Interviewer: One helix glutamate sits ringed by nanobody hydrogen bonds at this site. It belongs to the target, a predicted nuclease of the RNase H fold, HicB family, from Eubacteriales.

The target sequence, possibly a single domain: MSVLRKQINKSLNSLPEDKLQIIYNHIKAIELSTPVTRRYNVLLEWNDDDDAGFTVTVPSLPGCISQGDTRDEALDNIKEAIECYLQANVIYGENIPDSDKYLGINWVEVTV

The starting nanobody: QVQLQESGGGLVQAGGSLTLSCAVSGLTFSNPYIGWFRQAPGKEREFVAAINRILDRTYYTDSVKGRFTISRDNAKNTVFLQMNSLKPEDTAVYYCAADSSGIIRSKYKASNYDYWGQGTQVTVSS

This is the structural model for those sequences.
């Protein structure tokens, strides 16, 4: 832990709750201006109807959906959809969700 | 209800400039893209430019890159298309459009936009 980080922690311990709220608001503003890389699992599904293509959802971000005619387009679109979703959280004062842990998906066949 | 109204079209000489405006009402965060499309006589409507209103990210067709700039004014709910170094092949009816689906789809496809303005004519004389 850096000397500066230790000094900040000491100062925070001595502050009353109303001052801590002010500091927290400033920290959130700084976090909003600092780029951070996050990772989210996505689920690609092929649709073979009249408008065939890929639909992409993000299980940890409810309502974050994209579509594309190709796998690459759909993945590009879900990246932008995630960015919009996260920016909306920021605008409404919500925390940006933590990065996902990796998910694996497998087929299991059974005969009935 | 989403409504879109274009203005600013007209006649201009080659090399000249025009600014198109799109007055927008009724949009929500589920409508990130506002696009500009154009249609020349006897041709299909083609993508010109788009802006993601949430991210302020802009996109252009190759033939207009460096000449056209899309921007917006949040206070007036207005999207602009600044067109510089105009060429006779830029002659078309220009439309602004919005996608109300809530799903991020290709911003380049006119079929993904479900609200359209009436269009404004841009004519570039040689």
């Amino acid at each position: 832990m850096s000397v500066l980080r230790k000094q900040i922690n000491k100062s925070l311990n001595s502050l009353p709750e109303d001052k801590l709220q002010i500091i927290y608001n400033h920290i959130k503003a700084i976090e909003l201006s600092t780029p951070v890389t996050r990772r989210y699992n996505v689920l690609l599904e092929w649709n073979d109807d009249d408008d065939a293509g890929f639909t992409v959802t993000v299980p940890s971000l409810p309502g974050c959906i994209s579509q594309g005619d190709t796998r690459d387009e759909a993945l590009d679109n879900i990246k932008e959809a995630i960015e919009c979703y996260l920016q909306a959280n920021v605008i409404y004062g919500e925390n940006i969700p933590d990065s996902d842990k990796y998910l694996g998906i497998n087929w299991v066949e059974v005969t009935v | 209800q989403v409504q879109l109204q274009e203005s600013g079209g007209g006649l201009v000489q080659a090399g000249g400039s025009l600014t198109l405006s799109c007055a927008v009402s009724g949009l929500t965060f589920s409508n990130p893209y506002i696009g500009w499309f154009r249609q020349a006589p006897g041709k299909e409507r083609e993508f010109v430019a788009a802006i993601n209103r949430i991210l302020d990210r802009t996109y252009y067709t190759d033939s207009v890159k460096g000449r056209f700039t899309i921007s917006r004014d949040n206070a007036k709910n207005t999207v602009f298309l600044q067109m510089n170094s105009l060429k006779p092949e830029d002659t078309a009816v220009y439309y602004c459009a919005a996608d109300s689906s809530g799903i991020i789809r290709s911003k380049y496809k006119a079929s993904n936009y479900d609200y359209w303005g009436q269009g404004t004519q841009v004519t570039v004389s040689s």

Designer: That is target Glu80, met by binder Tyr33, Asn52 and Tyr59. Numbering runs sequentially along each chain, without an antibody scheme. All structures and binding outcomes here are computed, and none is measured.

Interviewer: Take I104T+K107R+K109R. Binder Ile104 makes backbone hydrogen bonds to target strand residues Ile65 and Gln67 and rests against Asn77 and Ala81. Lys107 grazes target Glu80, and Lys109 salt-bridges target Asp69.

Designer: This candidate scores below the start, which remains the template. Thr104 keeps only target Ile65 and Ala81, while the new arginines largely mimic the lysines. Threonine may be too polar here.

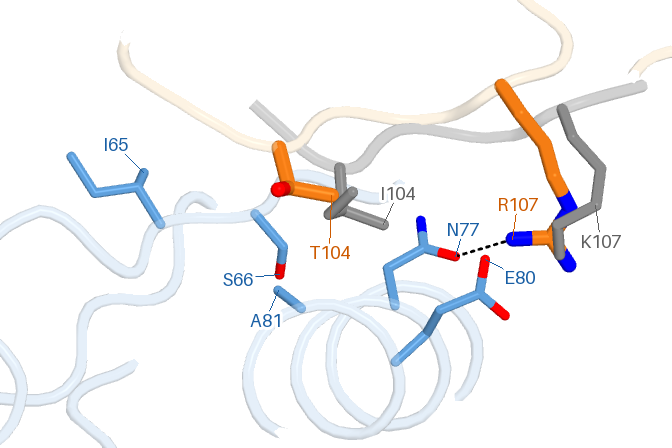
I104T+K107R near target Ile65, Asn77, Glu80 and Ala81, with old side chains gray, new ones orange and target residues blue. Only one of the repeated predictions is pictured each time, with dashes for its possible hydrogen bonds; only those that persist from model to model count as bonds in the text.

Interviewer: What about F29W+L55Y+K109R? Binder Phe29 leans on target Ile91 and Tyr92, Leu55 on target Glu80, Glu83 and Cys84, and Lys109 pairs with target Asp69.

Designer: It is predicted to be severely damaging. No reliable binding arrangement emerges, so crowding of the helix by larger rings is only a guess.

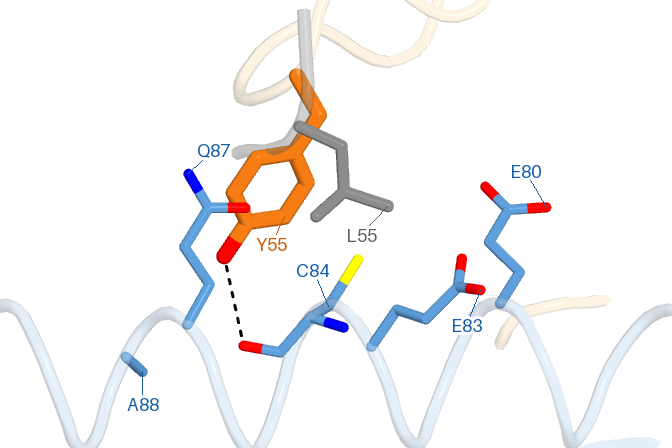
L55Y beside target Glu80, Glu83, Cys84 and Gln87.

Interviewer: L55R+R105T+K107H changes that leucine again, plus Arg105, which lies against target Gln67, and Lys107, near target Glu80.

Designer: It scores far below the template and cannot be placed with confidence. Arginine may suit the leucine's spot poorly despite the acids nearby, but no replacement is isolated.

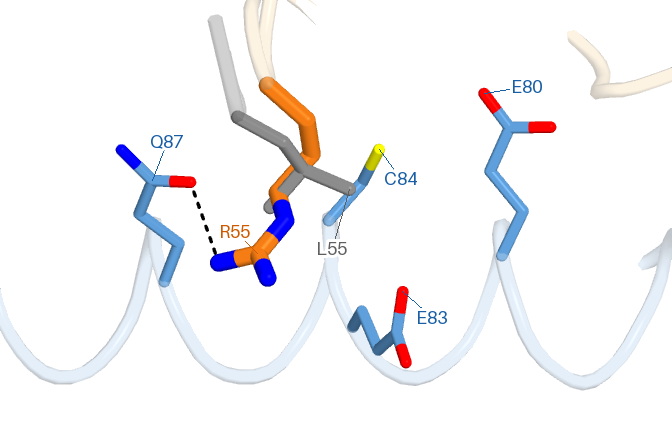
L55R near target Glu80, Glu83, Cys84 and Gln87.

Interviewer: And L55F+I104G+S106V? Besides the helix-facing Leu55 and strand-pairing Ile104, it replaces Ser106, which hydrogen-bonds to target Glu73.

Designer: This is predicted to diminish binding sharply, leaving the docking uncertain. Glycine removes a packing side chain and may loosen the paired backbone.

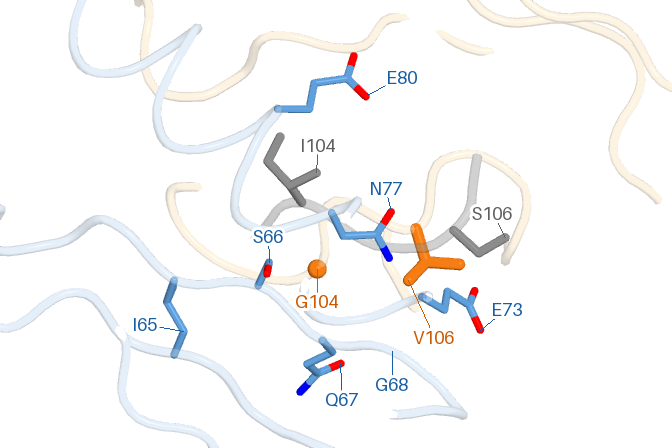
I104G+S106V with target Ile65, Gln67, Glu73 and Asn77.

Interviewer: R53T+I104V+A110P shortens Ile104, between the target's strand and helix. Binder Arg53 and Ala110 have no lasting contacts.

Designer: It scores above the start and becomes the template, with all three replacements carried forward. Val104 keeps the backbone bonds and adds packing against target Glu80, while Leu55 trades target Glu80 for Gln87. Valine may fit more neatly, though Thr53 and Pro110, still without contacts, could help by shaping their loops.

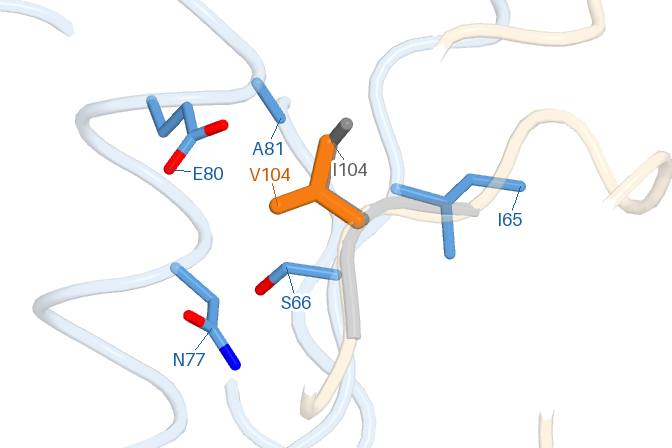
I104V among target Ile65, Ser66, Asn77, Glu80 and Ala81.

Interviewer: How does Y59T+I103L+S106V fare? Binder Tyr59 hydrogen-bonds to target Glu80, Ile103 lies along target Ile65, Ser66 and Gln67, and Ser106 now just brushes target Glu73 and Asn77.

Designer: It scores far below the template. Thr59 loses the hydrogen bond, Leu103 retains only target Ile65, and Val106 meets target Gly68. Those losses probably outweigh new polar contacts from binder residues 107 to 109.

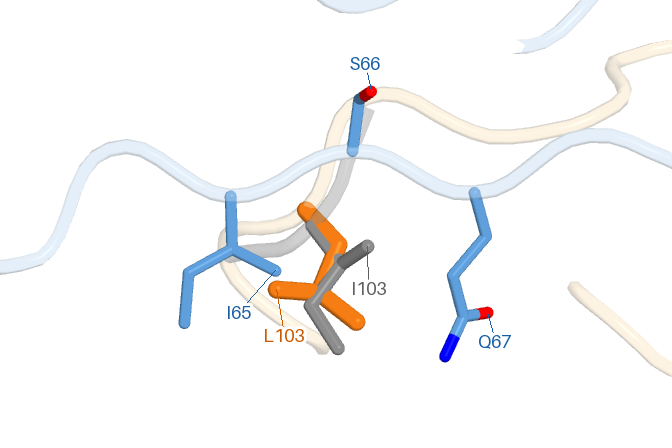
I103L against target Ile65, Ser66 and Gln67.

Interviewer: Consider V104T+K107R+K109R. Val104 pairs with the target strand, and in this template Lys107 and Lys109 salt-bridge target Glu80 and Asp69, respectively.

Designer: The combination is predicted to diminish binding. Thr104 and Arg109 preserve their contacts, but Arg107 loses its bridge, although binder Arg57 gains one to Glu80. That loss or threonine's polarity could be responsible.

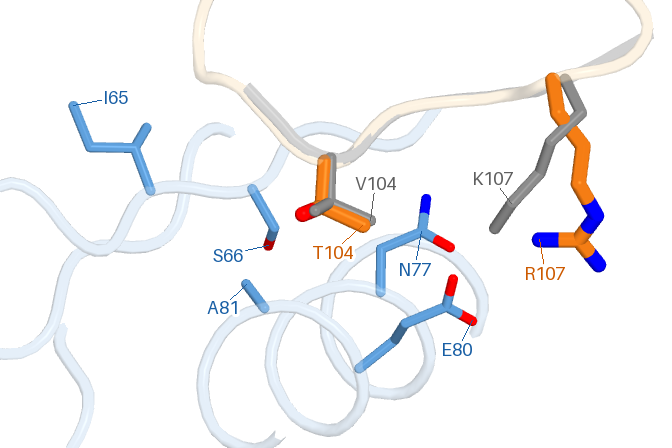
V104T+K107R near target Ile65, Asn77, Glu80 and Ala81.

Interviewer: What of F29W+G102L+R105L? Phe29 touches target Tyr92, Gly102 skims target Ile65, and Arg105 lightly meets target Gln67 and Asn77.

Designer: It is predicted to be very damaging. Trp29 still reaches Tyr92 and Leu105 settles on Gln67, but Leu102 finds no partner and Val104 loses target Glu80. The loop may need glycine's flexibility.

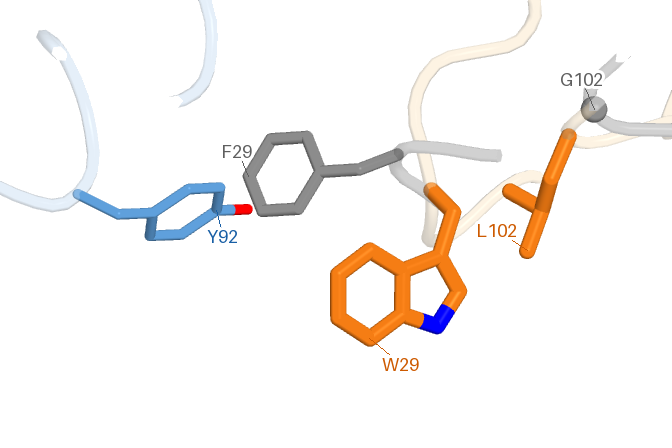
F29W+G102L with target Tyr92.

Interviewer: Y33E+R57Q+V104I replaces Tyr33, bonded to target Glu80, Arg57, salt-bridged to target Glu83, and the strand-pairing valine.

Designer: That candidate scores far below the template, without a dependable pose. Glu33 would plausibly repel target Glu80, and neutral Gln57 cannot form a salt bridge.

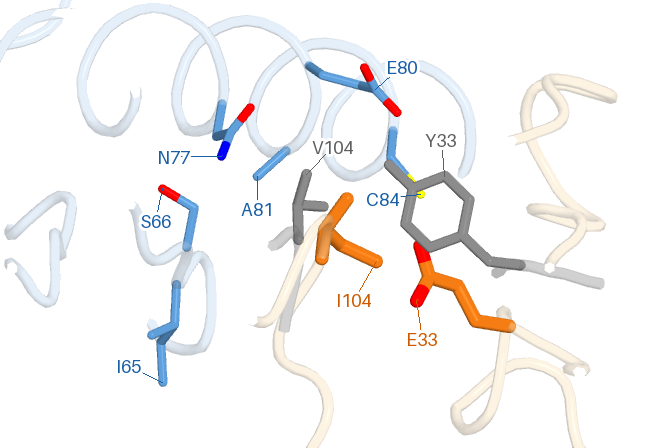
Y33E+V104I near target Ile65, Glu80, Ala81 and Cys84.

Interviewer: And I54R+L55Y+V104A? Binder Ile54 and Leu55 cover target Cys84 and Gln87, while Val104 nestles against target Asn77, Glu80 and Ala81.

Designer: These are predicted to diminish binding greatly. The model settles on no clear complex, perhaps because several nonpolar contacts are disturbed together.

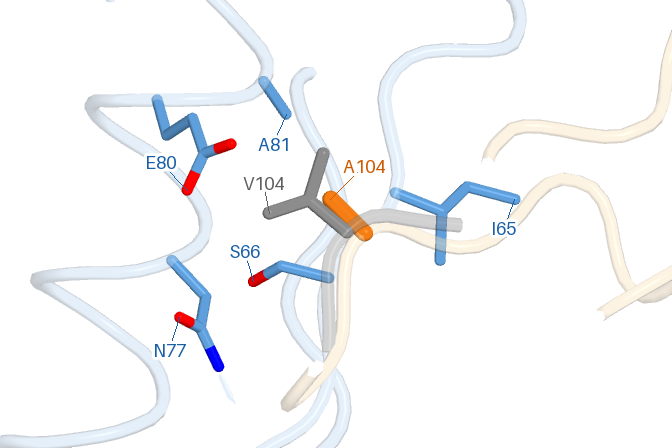
V104A among target Ile65, Asn77, Glu80 and Ala81.

Interviewer: V104I+K107P+P110A restores isoleucine at the target strand and alanine at contact-free position 110, and replaces the lysine bridging target Glu80.

Designer: It is predicted to be tolerated, scoring about level, and the template stays. Ile104 keeps the backbone bonds, while Pro107 makes no steady contact. New links from binder Arg57 to target Glu80 and from Arg105 to target Gln67 may compensate.

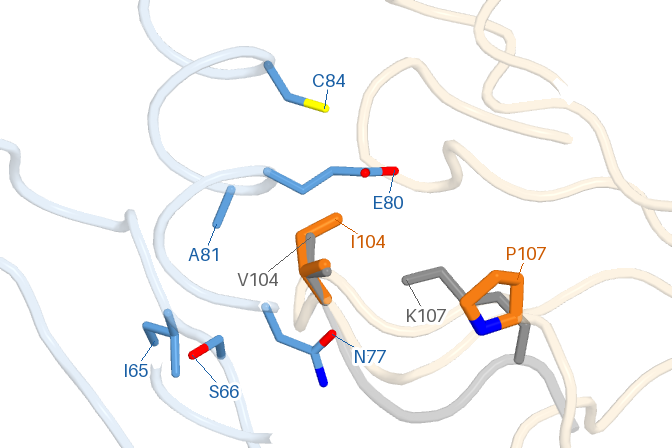
V104I+K107P with target Ile65, Ser66, Asn77 and Glu80.

Interviewer: What happens with N52K+L55F+S106G? Asn52 hydrogen-bonds to target Glu80, Leu55 covers target Glu83, Cys84 and Gln87, and Ser106 grazes target Glu73 and Asn77.

Designer: It scores far below the template, and its placement is unreliable. Lysine may be too long to replace asparagine's bond, or phenylalanine too bulky for the helix surface.

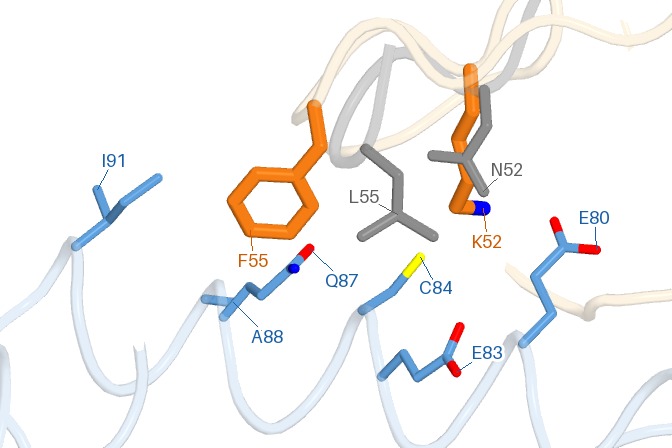
N52K+L55F beside target Glu80, Glu83, Cys84 and Gln87.

Interviewer: L55K+R57T+R105H alters Leu55 and Arg57, both partners of target Glu83, and Arg105, loosely beside target Gln67.

Designer: The set is predicted to be highly damaging. With no trustworthy pose, I can only infer that losing leucine's packing and arginine's salt bridge together is costly.

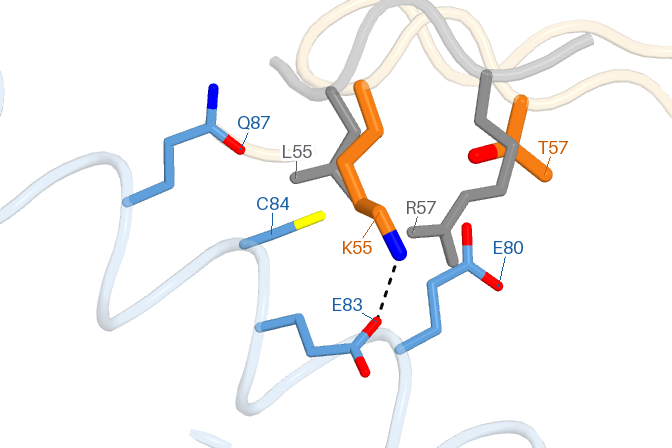
L55K+R57T near target Glu80, Glu83, Cys84 and Gln87.

Interviewer: How about I103Y+V104I+R105G, spanning the binder stretch along target Ile65 to Gln67?

Designer: This scores far below the template. Tyr103 keeps the strand contacts, but Ile104 loses the backbone bond to target Gln67 and the packing against Asn77 and Glu80. Since other candidates accommodate Ile104, its new neighbours may be displacing it.

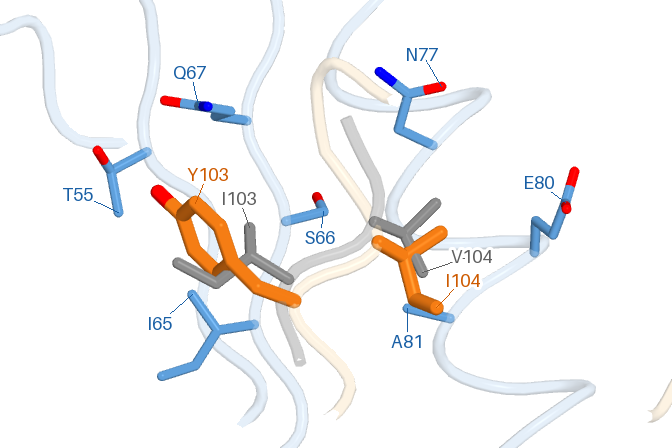
I103Y+V104I along target Ile65, Ser66, Gln67 and Ala81.

Interviewer: V104T+R105G+K109R changes the strand-pairing valine, the arginine skimming target Gln67 and the lysine bridging target Asp69.

Designer: It is predicted to be damaging. Arg109 holds the bridge, but Thr104 keeps only target Ile65 and Ala81. Each Thr104 candidate also carries Arg109, so blaming threonine's hydroxyl remains an inference.

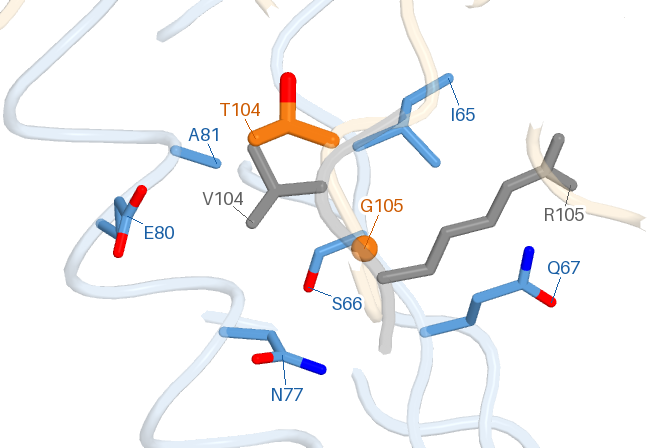
V104T+R105G near target Ile65, Gln67, Asn77 and Ala81.

Interviewer: And N31D+P32I+S106N? Binder Asn31 and Pro32 have no stable target partners, and Ser106 brushes target Glu73 and Asn77.

Designer: It is predicted to boost binding, and all three replacements enter the template. Asp31 and Ile32 still lack partners, and Asn106 touches as lightly as serine, so the contacts don't explain the gain.

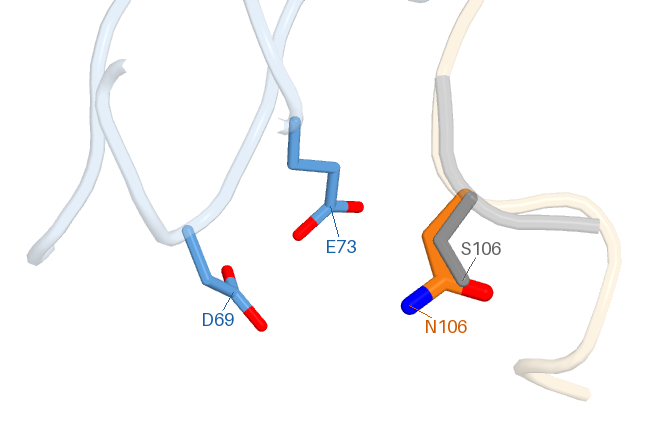
S106N near target Asp69 and Glu73.

Interviewer: What about L55Y+Y59K+G102S? Leu55 sits on target Glu83, Cys84 and Gln87, Tyr59 bonds to target Glu80, and Gly102 skims target Gly63 and Ile65.

Designer: It scores far below the template, and the nanobody shifts. Tyr55 loses Glu83, Lys59 and Ser102 lack steady partners, Asn52 releases target Glu80, and Phe29 leaves target Ile91 and Tyr92. New hydrogen bonds from binder Asn106 apparently cannot offset that disruption.

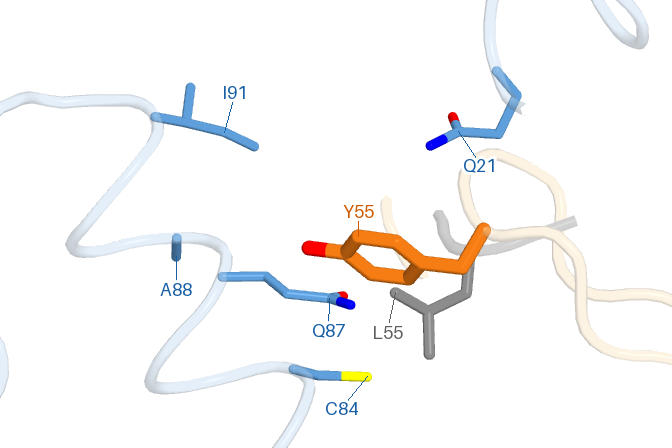
L55Y near target Cys84, Gln87 and Ile91, with the old binder overlaid on the new pose.

Interviewer: Which design comes out best overall?

Designer: The one carrying N31D+P32I+R53T+I104V+S106N+A110P. It scores far above the start, with a moderately confident predicted interface.

Its sequence: QVQLQESGGGLVQAGGSLTLSCAVSGLTFSDIYIGWFRQAPGKEREFVAAINTILDRTYYTDSVKGRFTISRDNAKNTVFLQMNSLKPEDTAVYYCAADSSGIVRNKYKPSNYDYWGQGTQVTVSS

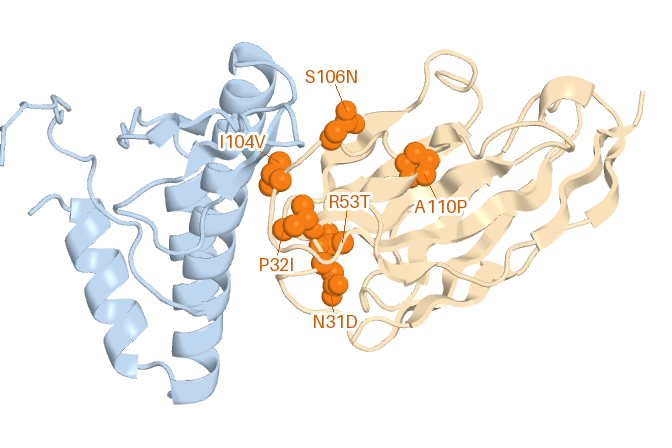
The final complex, with the target pale blue, the binder pale orange and side chains differing from the start as orange spheres.

Interviewer: So what does this target want from a binder?

Designer: The predictions favor neutral hydrogen-bond donors around target Glu80, namely binder Tyr33, Asn52 and Tyr59, with positive Arg57 and Lys109 facing target Glu83 and Asp69. Along the helix, they favor aliphatic Ile54 and Leu55 over target Cys84 and Gln87, and aromatic Phe29 against target Ala88, Ile91 and Tyr92. At the target strand, they favor binder Gly102, Ile103, and a nonpolar, beta-branched valine or isoleucine at 104, whose backbone pairs with target Ile65 and Gln67.

They disfavor aromatic or positive residues at binder position 55, tryptophan at 29, a side chain at 102, tiny or polar residues at 104, and replacing the neutral donors around target Glu80. Because every candidate combines replacements, these are patterns across the predictions, and no single replacement's effect is established.